A nanobody against the helical surface of MarA

The surface covered in this study is mostly helical, with short stretches of loop, and mixes hydrophobic side chains with charged ones. It belongs to MarA, the bacterial multiple antibiotic resistance protein. All structures and binding outcomes described here are computed predictions, not measurements.

Target sequence: MSRRNTDAITIHSILDWIEDNLESPLSLEKVSERSGYSKWHLQRMFKKETGHSLGQYIRSRKMTEIAQKLKESNEPILYLAERYGFESQQTLTRTFKITLMFRRINTG

Starting nanobody: QVQLVESGGGVVQPGRSLRLSCAASGFKKKISPMGWYRQAPGKQRELVASISRTERFTNYADSVKGRFTISRDNSKNTMYLQMNSLKPEDTAVYYCATDELGESGPELESHWGQGTQVTVSS

In silico complex, binder last:
Amino acid sequence: MSRRNTDAITIHSILDWIEDNLESPLSLEKVSERSGYSKWHLQRMFKKETGHSLGQYIRSRKMTEIAQKLKESNEPILYLAERYGFESQQTLTRTFKITLMFRRINTG
Amino acid sequence: QVQLVESGGGVVQPGRSLRLSCAASGFKKKISPMGWYRQAPGKQRELVASISRTERFTNYADSVKGRFTISRDNSKNTMYLQMNSLKPEDTAVYYCATDELGESGPELESHWGQGTQVTVSS
């Protein structure tokens, strides 16, 4: 039986869980299962709280973390793509377009 | 044993300020988001403010926006509520609370403090 709490503190719990799982494949289905909310309610709540859909939010957070690691280490972009669950280096590079244009990212 | 201990409540005149603190201990993993609730006599308990573990997200009740500020110090596992421009309507017992997703599933793990009284009157 589901116990629902729609207060902002509960949404923040989901956000904190996402932060702890950025280095694994995350999907709307997985977040729905873990949180007990339907996919529809998750999308509404995330849009209200973050201004983004769940997928956009997760992608944005992963990109921010990857950008930080590229600044702080020499990890190859291909390795980071696999680690953060992107299907290919090409997908990551395309998503990273602005950053790669302004910041030379070595090795990939 | 998980424990949340509030402090900083008291009696003040309208327009004055108070700062509430909530010290958390006994957690076995990262401290979840934290929030302040309040309950005035004859009213339902309401969320006043909440803050995510990373501090990226805060939320405020409309009645306190611009006057109250939530913050936290994760190195001390302590949350704060700075309450400025206090009004008689802010009179309530204030509770520190946390919710977190259970490690294995969707069950929320809720923890509450015992509360601290805030009274705003002339």
């Amino acid at each position: 039986m589901s116990r629902r709490n729609t207060d902002a503190i509960t949404i923040h719990s989901i956000l904190d869980w996402i932060e702890d799982n950025l280095e694994s494949p995350l999907s709307l289905e997985k977040v729905s299962e873990r949180s007990g909310y339907s996919k529809w309610h998750l999308q509404r709540m995330f849009k209200k709280e973050t201004g983004h859909s769940l997928g956009q939010y997760i992608r944005s957070r992963k990109m921010t973390e990857i950008a930080q690691k590229l600044k702080e280490s020499n990890e190859p972009i291909l390795y980071l793509a696999e680690r953060y669950g992107f299907e290919s280096q090409q997908t990551l590079t395309r998503t990273f377009k602005i950053t790669l244009m302004f910041r030379r990212i070595n090795t990939g | 044993q998980v424990q949340l201990v509030e402090s900083g409540g008291g009696v003040v005149q309208p327009g004055r300020s108070l700062r509430l603190s909530c010290a958390a201990s006994g957690f076995k993993k990262k401290i979840s988001p934290m929030g302040w609730y309040r309950q005035a006599p004859g009213k339902q308990r309401e969320l006043v403010a909440s803050i995510s573990r990373t501090e990226r997200f805060t939320n405020y009740a409309d009645s306190v926006k611009g006057r109250f500020t939530i913050s936290r110090d994760n190195s001390k596992n302590t949350m704060y509520l700075q309450m400025n421009s206090l009004k008689p309507e802010d009179t309530a017992v204030y509770y520190c609370a946390t919710d977190e997703l259970g490690e294995s599933g969707p069950e929320l793990e809720s923890h509450w403090g015992q509360g601290t009284q805030v009274t705003v009157s002339s």

Residues are numbered sequentially along each chain, not by an antibody scheme. Each trial alters the incumbent, the best design so far.

Trial 1 combines p.Ser50Asn and p.Phe57Tyr in CDR2, the second of the nanobody's three binding loops, and is predicted to diminish binding. Neither the starting design nor the variant can be placed reliably on MarA, so contacts offer no explanation. Both substitutions are dropped.

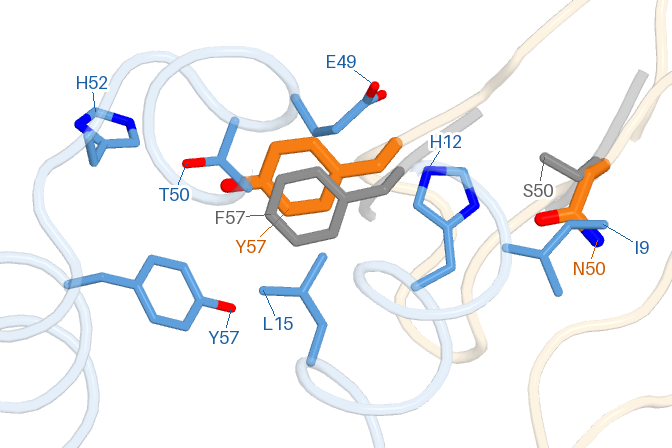
The p.Ser50Asn and p.Phe57Tyr sites, with old side chains gray, new ones orange, and target residues, including His12, Leu15 and Tyr57, blue. Each close-up shows one of several predicted models, with close polar atoms joined by dashes; the text counts only contacts that most of the models share.

Trial 2 pairs p.Pro33Ala in CDR1 with p.Ser52Thr in CDR2 and is predicted to boost binding greatly. A defined complex emerges: binder Ala33 rests against target His12 and Ser13, and its backbone hydrogen-bonds to target Asp16, while binder Thr52 meets target His12 and Leu15. Replacing proline frees a backbone NH, and threonine adds a methyl group for packing. Either could account for the gain, and the pair becomes the incumbent.

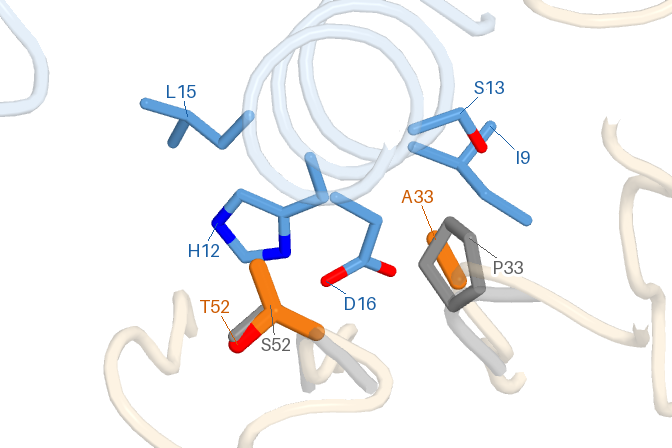
The p.Pro33Ala and p.Ser52Thr sites with target His12, Ser13, Leu15 and Asp16.

Trial 3, p.Ser32Tyr in CDR1, is predicted to impair binding severely. The serine hydrogen-bonds to target Asp16, whereas the tyrosine variant has no dependable placement. The ring probably cannot fit where a small hydroxyl does, and serine stays.

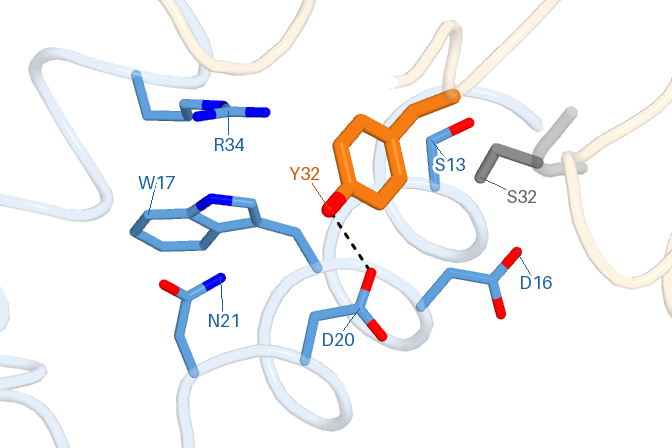
The p.Ser32Tyr site with target Asp16, Trp17 and Asp20.

In trial 4, p.Phe57Val in CDR2 and p.Pro106Ser in CDR3 are predicted to destabilize the complex markedly. Binder Phe57 lies against target His12, Leu15, Thr50 and Tyr57, but valine reaches only His12 and Leu15. Neither residue at binder position 106 engages MarA consistently, and binder Arg45 and Trp112 lose touch with target Met1. The missing ring is a plausible cause, though not isolated here. Neither substitution is kept.

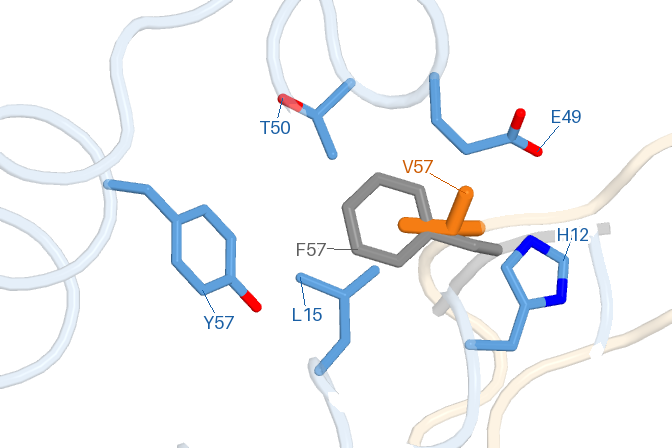
The p.Phe57Val site with target His12, Leu15, Thr50 and Tyr57.

With p.Gly105Tyr in CDR3, the trial 5 variant is predicted to bind worse. Tyrosine reaches target Lys30 and Arg34, where glycine has no lasting contact, but the backbone hydrogen bond from binder Glu103 to target Arg34 disappears, along with the target Met1 contacts. The loop may need the flexibility of glycine, which remains.

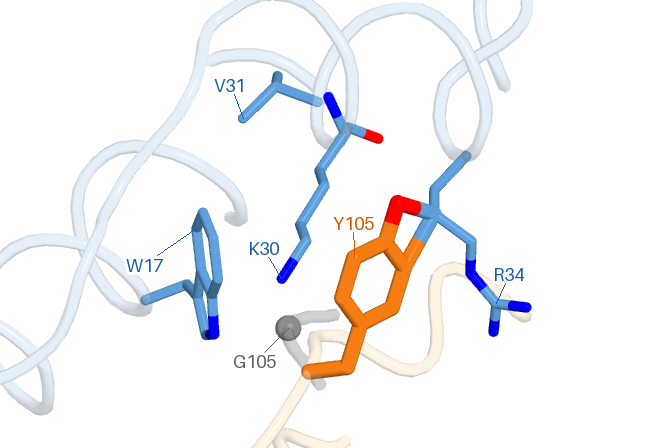
The p.Gly105Tyr site with target Lys30 and Arg34, the old binder superimposed on the new pose.

Trial 6 introduces p.Leu101Asn in CDR3 and is predicted to diminish binding. Packing against target Trp17 gives way to a hydrogen bond with target Arg34. A polar bond that competes with water probably repays too little for the lost hydrophobic contact. Leucine is retained.

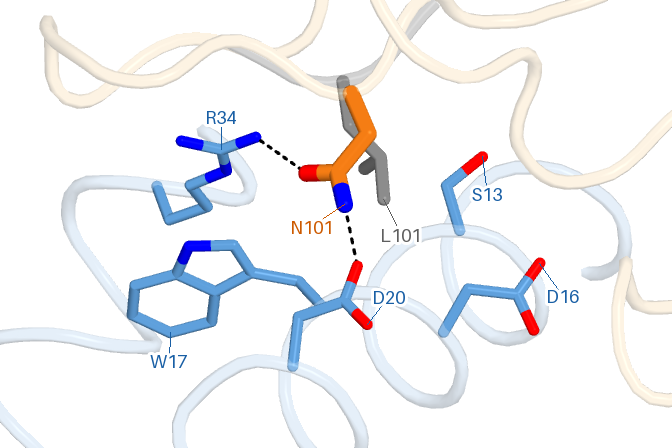
The p.Leu101Asn site with target Trp17 and Arg34.

Together, p.Ser32Asn and p.Pro106Gly in trial 7 are predicted to impair binding. Asparagine still touches target Asp16 but lacks serine's hydrogen bond. Glycine gains a main-chain hydrogen bond with the backbone of target Arg34, while the target Met1 contacts lapse. This trial alone cannot apportion the effects, and the incumbent stands.

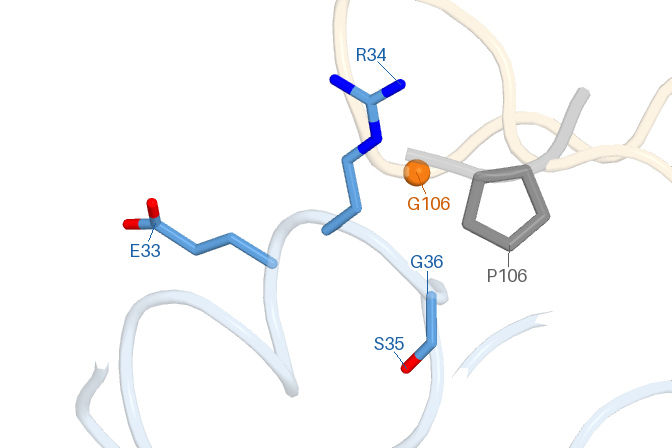
The p.Pro106Gly site with target Glu33, Arg34 and Ser35, the old binder superimposed on the new pose.

Trial 8 makes p.Ser50Arg and p.Arg53Ser in CDR2, and the variant is predicted to bind far worse. Binder position 50 still meets target Ile9 but no longer hydrogen-bonds to target His12. Binder Ser53 hydrogen-bonds to target Asp16 but cannot replace arginine's salt bridge to target Asp20, and binder Ser32 loses its own bond to Asp16. Disruption of this polar network is the likely cost, and both substitutions are discarded.

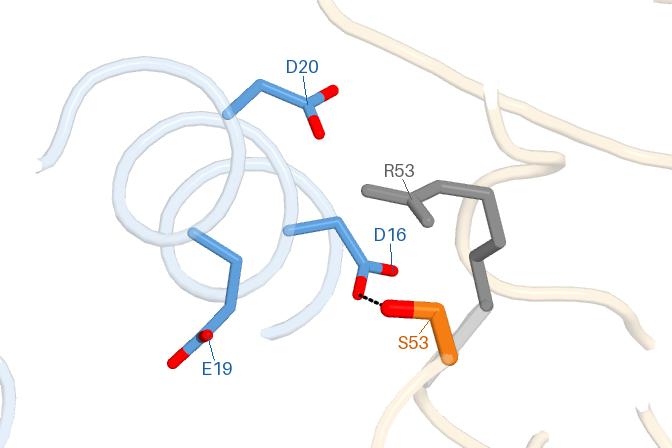
The p.Arg53Ser site with target Asp16, Glu19 and Asp20.

Trial 9, p.Leu108Ile in CDR3, is predicted to leave binding essentially unchanged. Leucine grazes target Arg3, whereas isoleucine settles against target Thr10, and binder Pro106 now meets target Glu33 and Arg34. Binder Trp112 parts from target Met1. The rearrangement brings no evident advantage, so leucine stays.

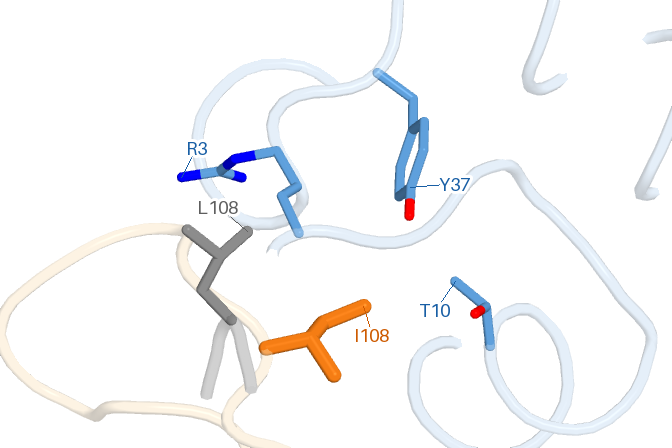
The p.Leu108Ile site with target Arg3, Thr10 and Tyr37.

In trial 10, p.Ser104Arg in CDR3 is predicted to destabilize the complex. Serine only brushes target Arg34, and arginine finds no regular partner. Binder Leu101 gains target Ser13, but the target Met1 contacts go. Repulsion between the arginines is possible, although the contacts do not establish it. The substitution is dropped.

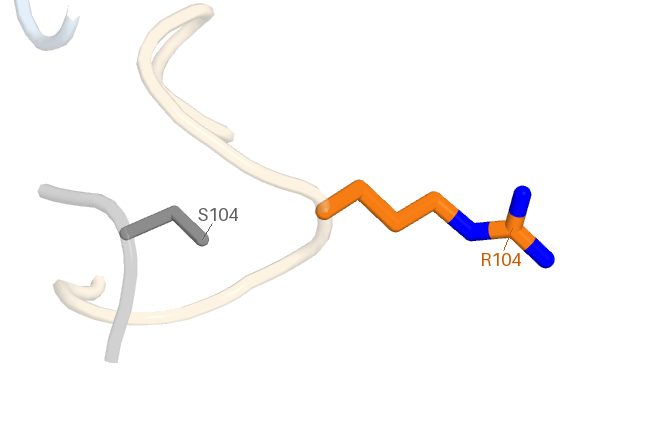
The p.Ser104Arg site, the old binder superimposed on the new pose, with no target residue near enough to draw.

Trial 11 places p.Thr98Ile at the base of CDR3 and is predicted to diminish binding sharply. Threonine's faint contact with target Ile9 vanishes, and the nanobody shifts. Binder Ser32 and Ala33 lose their hydrogen bonds to target Asp16, which bonds to binder Thr54 instead. The threonine, which is kept, may therefore support the loop arrangement indirectly.

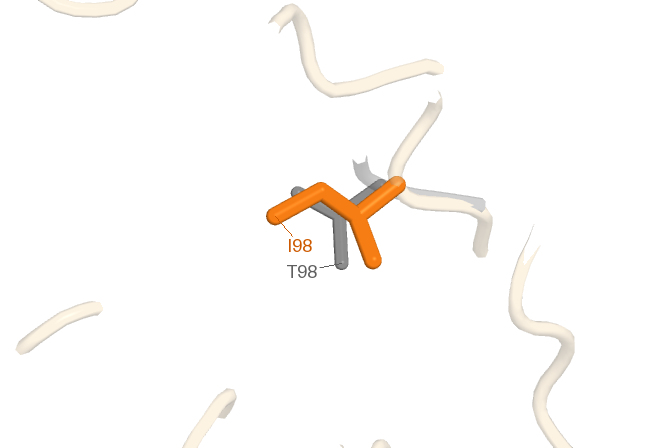
The p.Thr98Ile site, the old binder superimposed on the new pose, with no target residue in drawing range.

Trial 12, p.Phe57Ile, is predicted to impair binding. Like valine, isoleucine holds target His12 and Leu15 but misses target Thr50 and Tyr57. Binder Asn59 also leaves target Ala8, and binder Glu103 loses its bond to target Arg34. Hydrophobicity without the ring's reach seems insufficient, and phenylalanine remains.

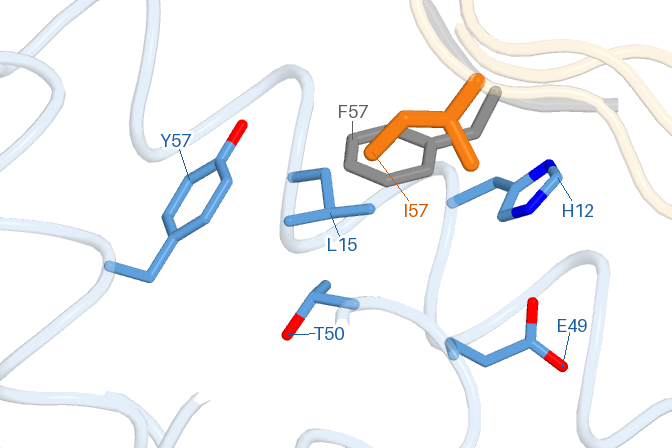
The p.Phe57Ile site with target His12, Leu15, Thr50 and Tyr57.

Trial 13 applies p.Pro106Gly alone and is predicted to improve binding. Where proline has no stable partner, glycine forms a backbone-to-backbone hydrogen bond with target Arg34, plausibly because it offers flexibility and a free NH. Binder Trp112 loses target Met1, suggesting that this contact is dispensable. The variant becomes the incumbent, and the comparison points to p.Ser32Asn as the liability in trial 7.

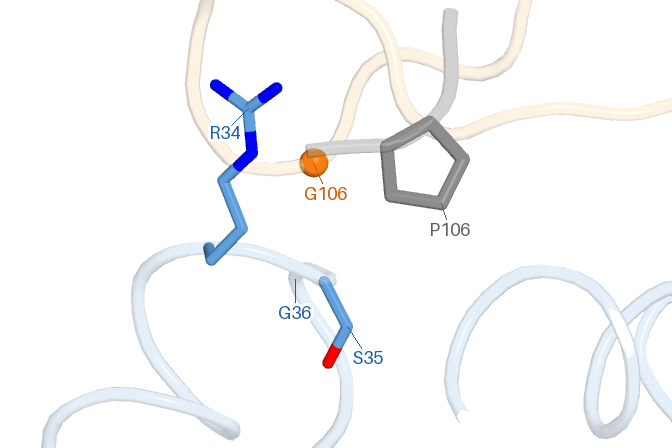
The p.Pro106Gly site with target Arg34, Ser35 and Gly36, the old binder superimposed on the new pose.

With p.Phe57Tyr, the trial 14 variant is predicted to bind much worse. The ring keeps target His12, Leu15 and Tyr57 but loses target Thr50. Binder Thr52 and Arg56 also separate from target Asp16 and Arg61, respectively. The added hydroxyl may crowd the site or be costly to bury, and the incumbent stands.

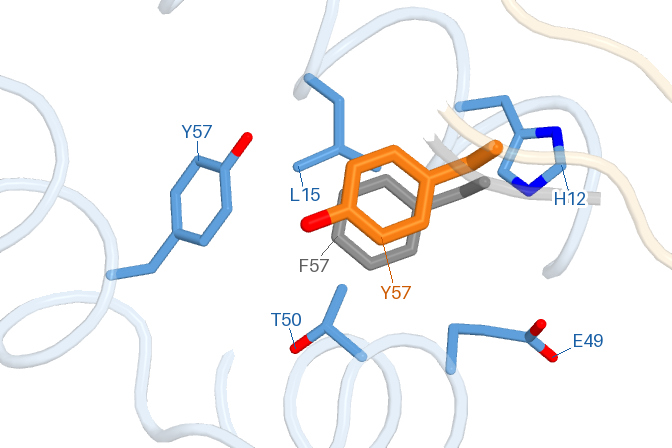
The p.Phe57Tyr site with target His12, Leu15, Thr50 and Tyr57.

In trial 15, p.Thr52Trp is predicted to destabilize the complex greatly. The incumbent's threonine nestles among target His12, Leu15 and Asp16, and with tryptophan no credible arrangement is found. The indole is probably too bulky, and threonine is retained.

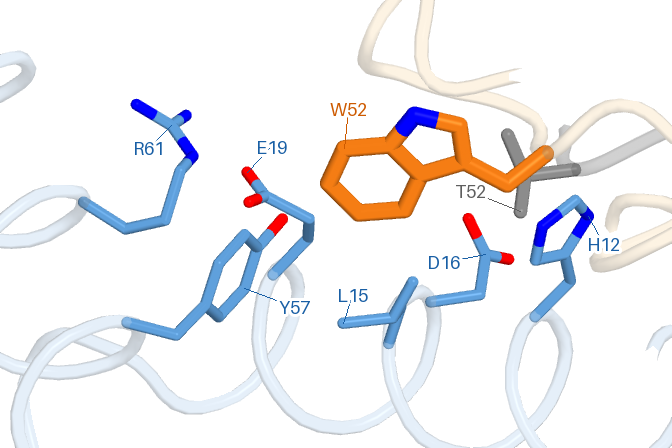
The p.Thr52Trp site with target His12, Leu15, Asp16 and Glu19.

Trial 16 joins p.Lys28Thr in CDR1 to p.Phe57Tyr and is predicted to impair binding heavily. Binder position 28 has no persistent contact either way. The new tyrosine again misses target Thr50, binder Thr52 leaves target Asp16, and binder Gly106 loses its bond to target Arg34. Trial 14 suggests that tyrosine alone could explain the result. Neither substitution is kept.

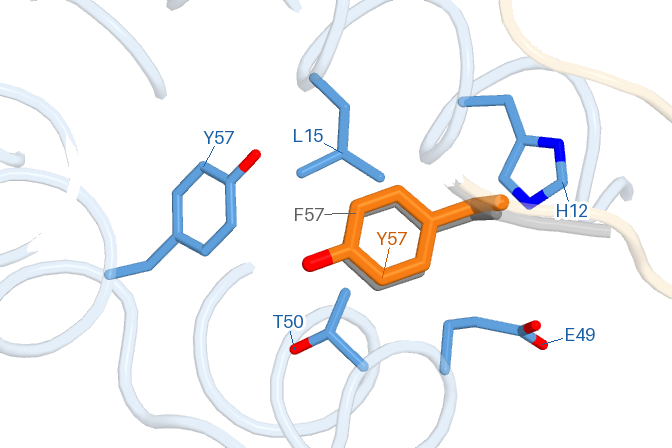
The p.Phe57Tyr site with target His12, Leu15, Glu49, Thr50 and Tyr57.

The best design is that of trial 13, carrying p.Pro33Ala, p.Ser52Thr and p.Pro106Gly. It is predicted to bind far better than the start, with moderate confidence in the modelled interface.

Final nanobody: QVQLVESGGGVVQPGRSLRLSCAASGFKKKISAMGWYRQAPGKQRELVASITRTERFTNYADSVKGRFTISRDNSKNTMYLQMNSLKPEDTAVYYCATDELGESGGELESHWGQGTQVTVSS

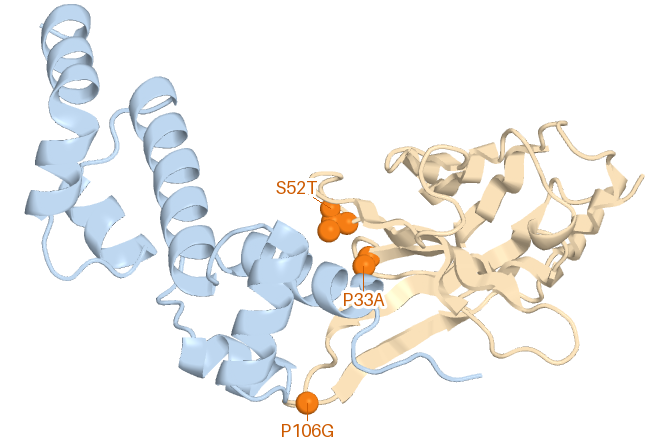
The final complex, with MarA pale blue, the nanobody pale orange, and side chains that differ from the start as orange spheres.

The predictions favor compact residues against the target helix bearing His12 and Asp16: binder Ser32 and Ser50 for hydrogen bonds, and Ala33 and Thr52 for close packing. Around them, binder Arg53 and Arg56 pair with target Asp20 and Glu19, respectively, and an unsubstituted phenyl ring suits binder position 57. In CDR3, they favor threonine at 98, hydrophobic Leu101 against target Trp17, and glycines at 105 and 106, in a loop whose backbone bonds to target Arg34. They disfavor large aromatics at binder positions 32, 52 and 105, a branched aliphatic or tyrosine at 57, asparagine at 32 or 101, isoleucine at 98, and arginine at 104.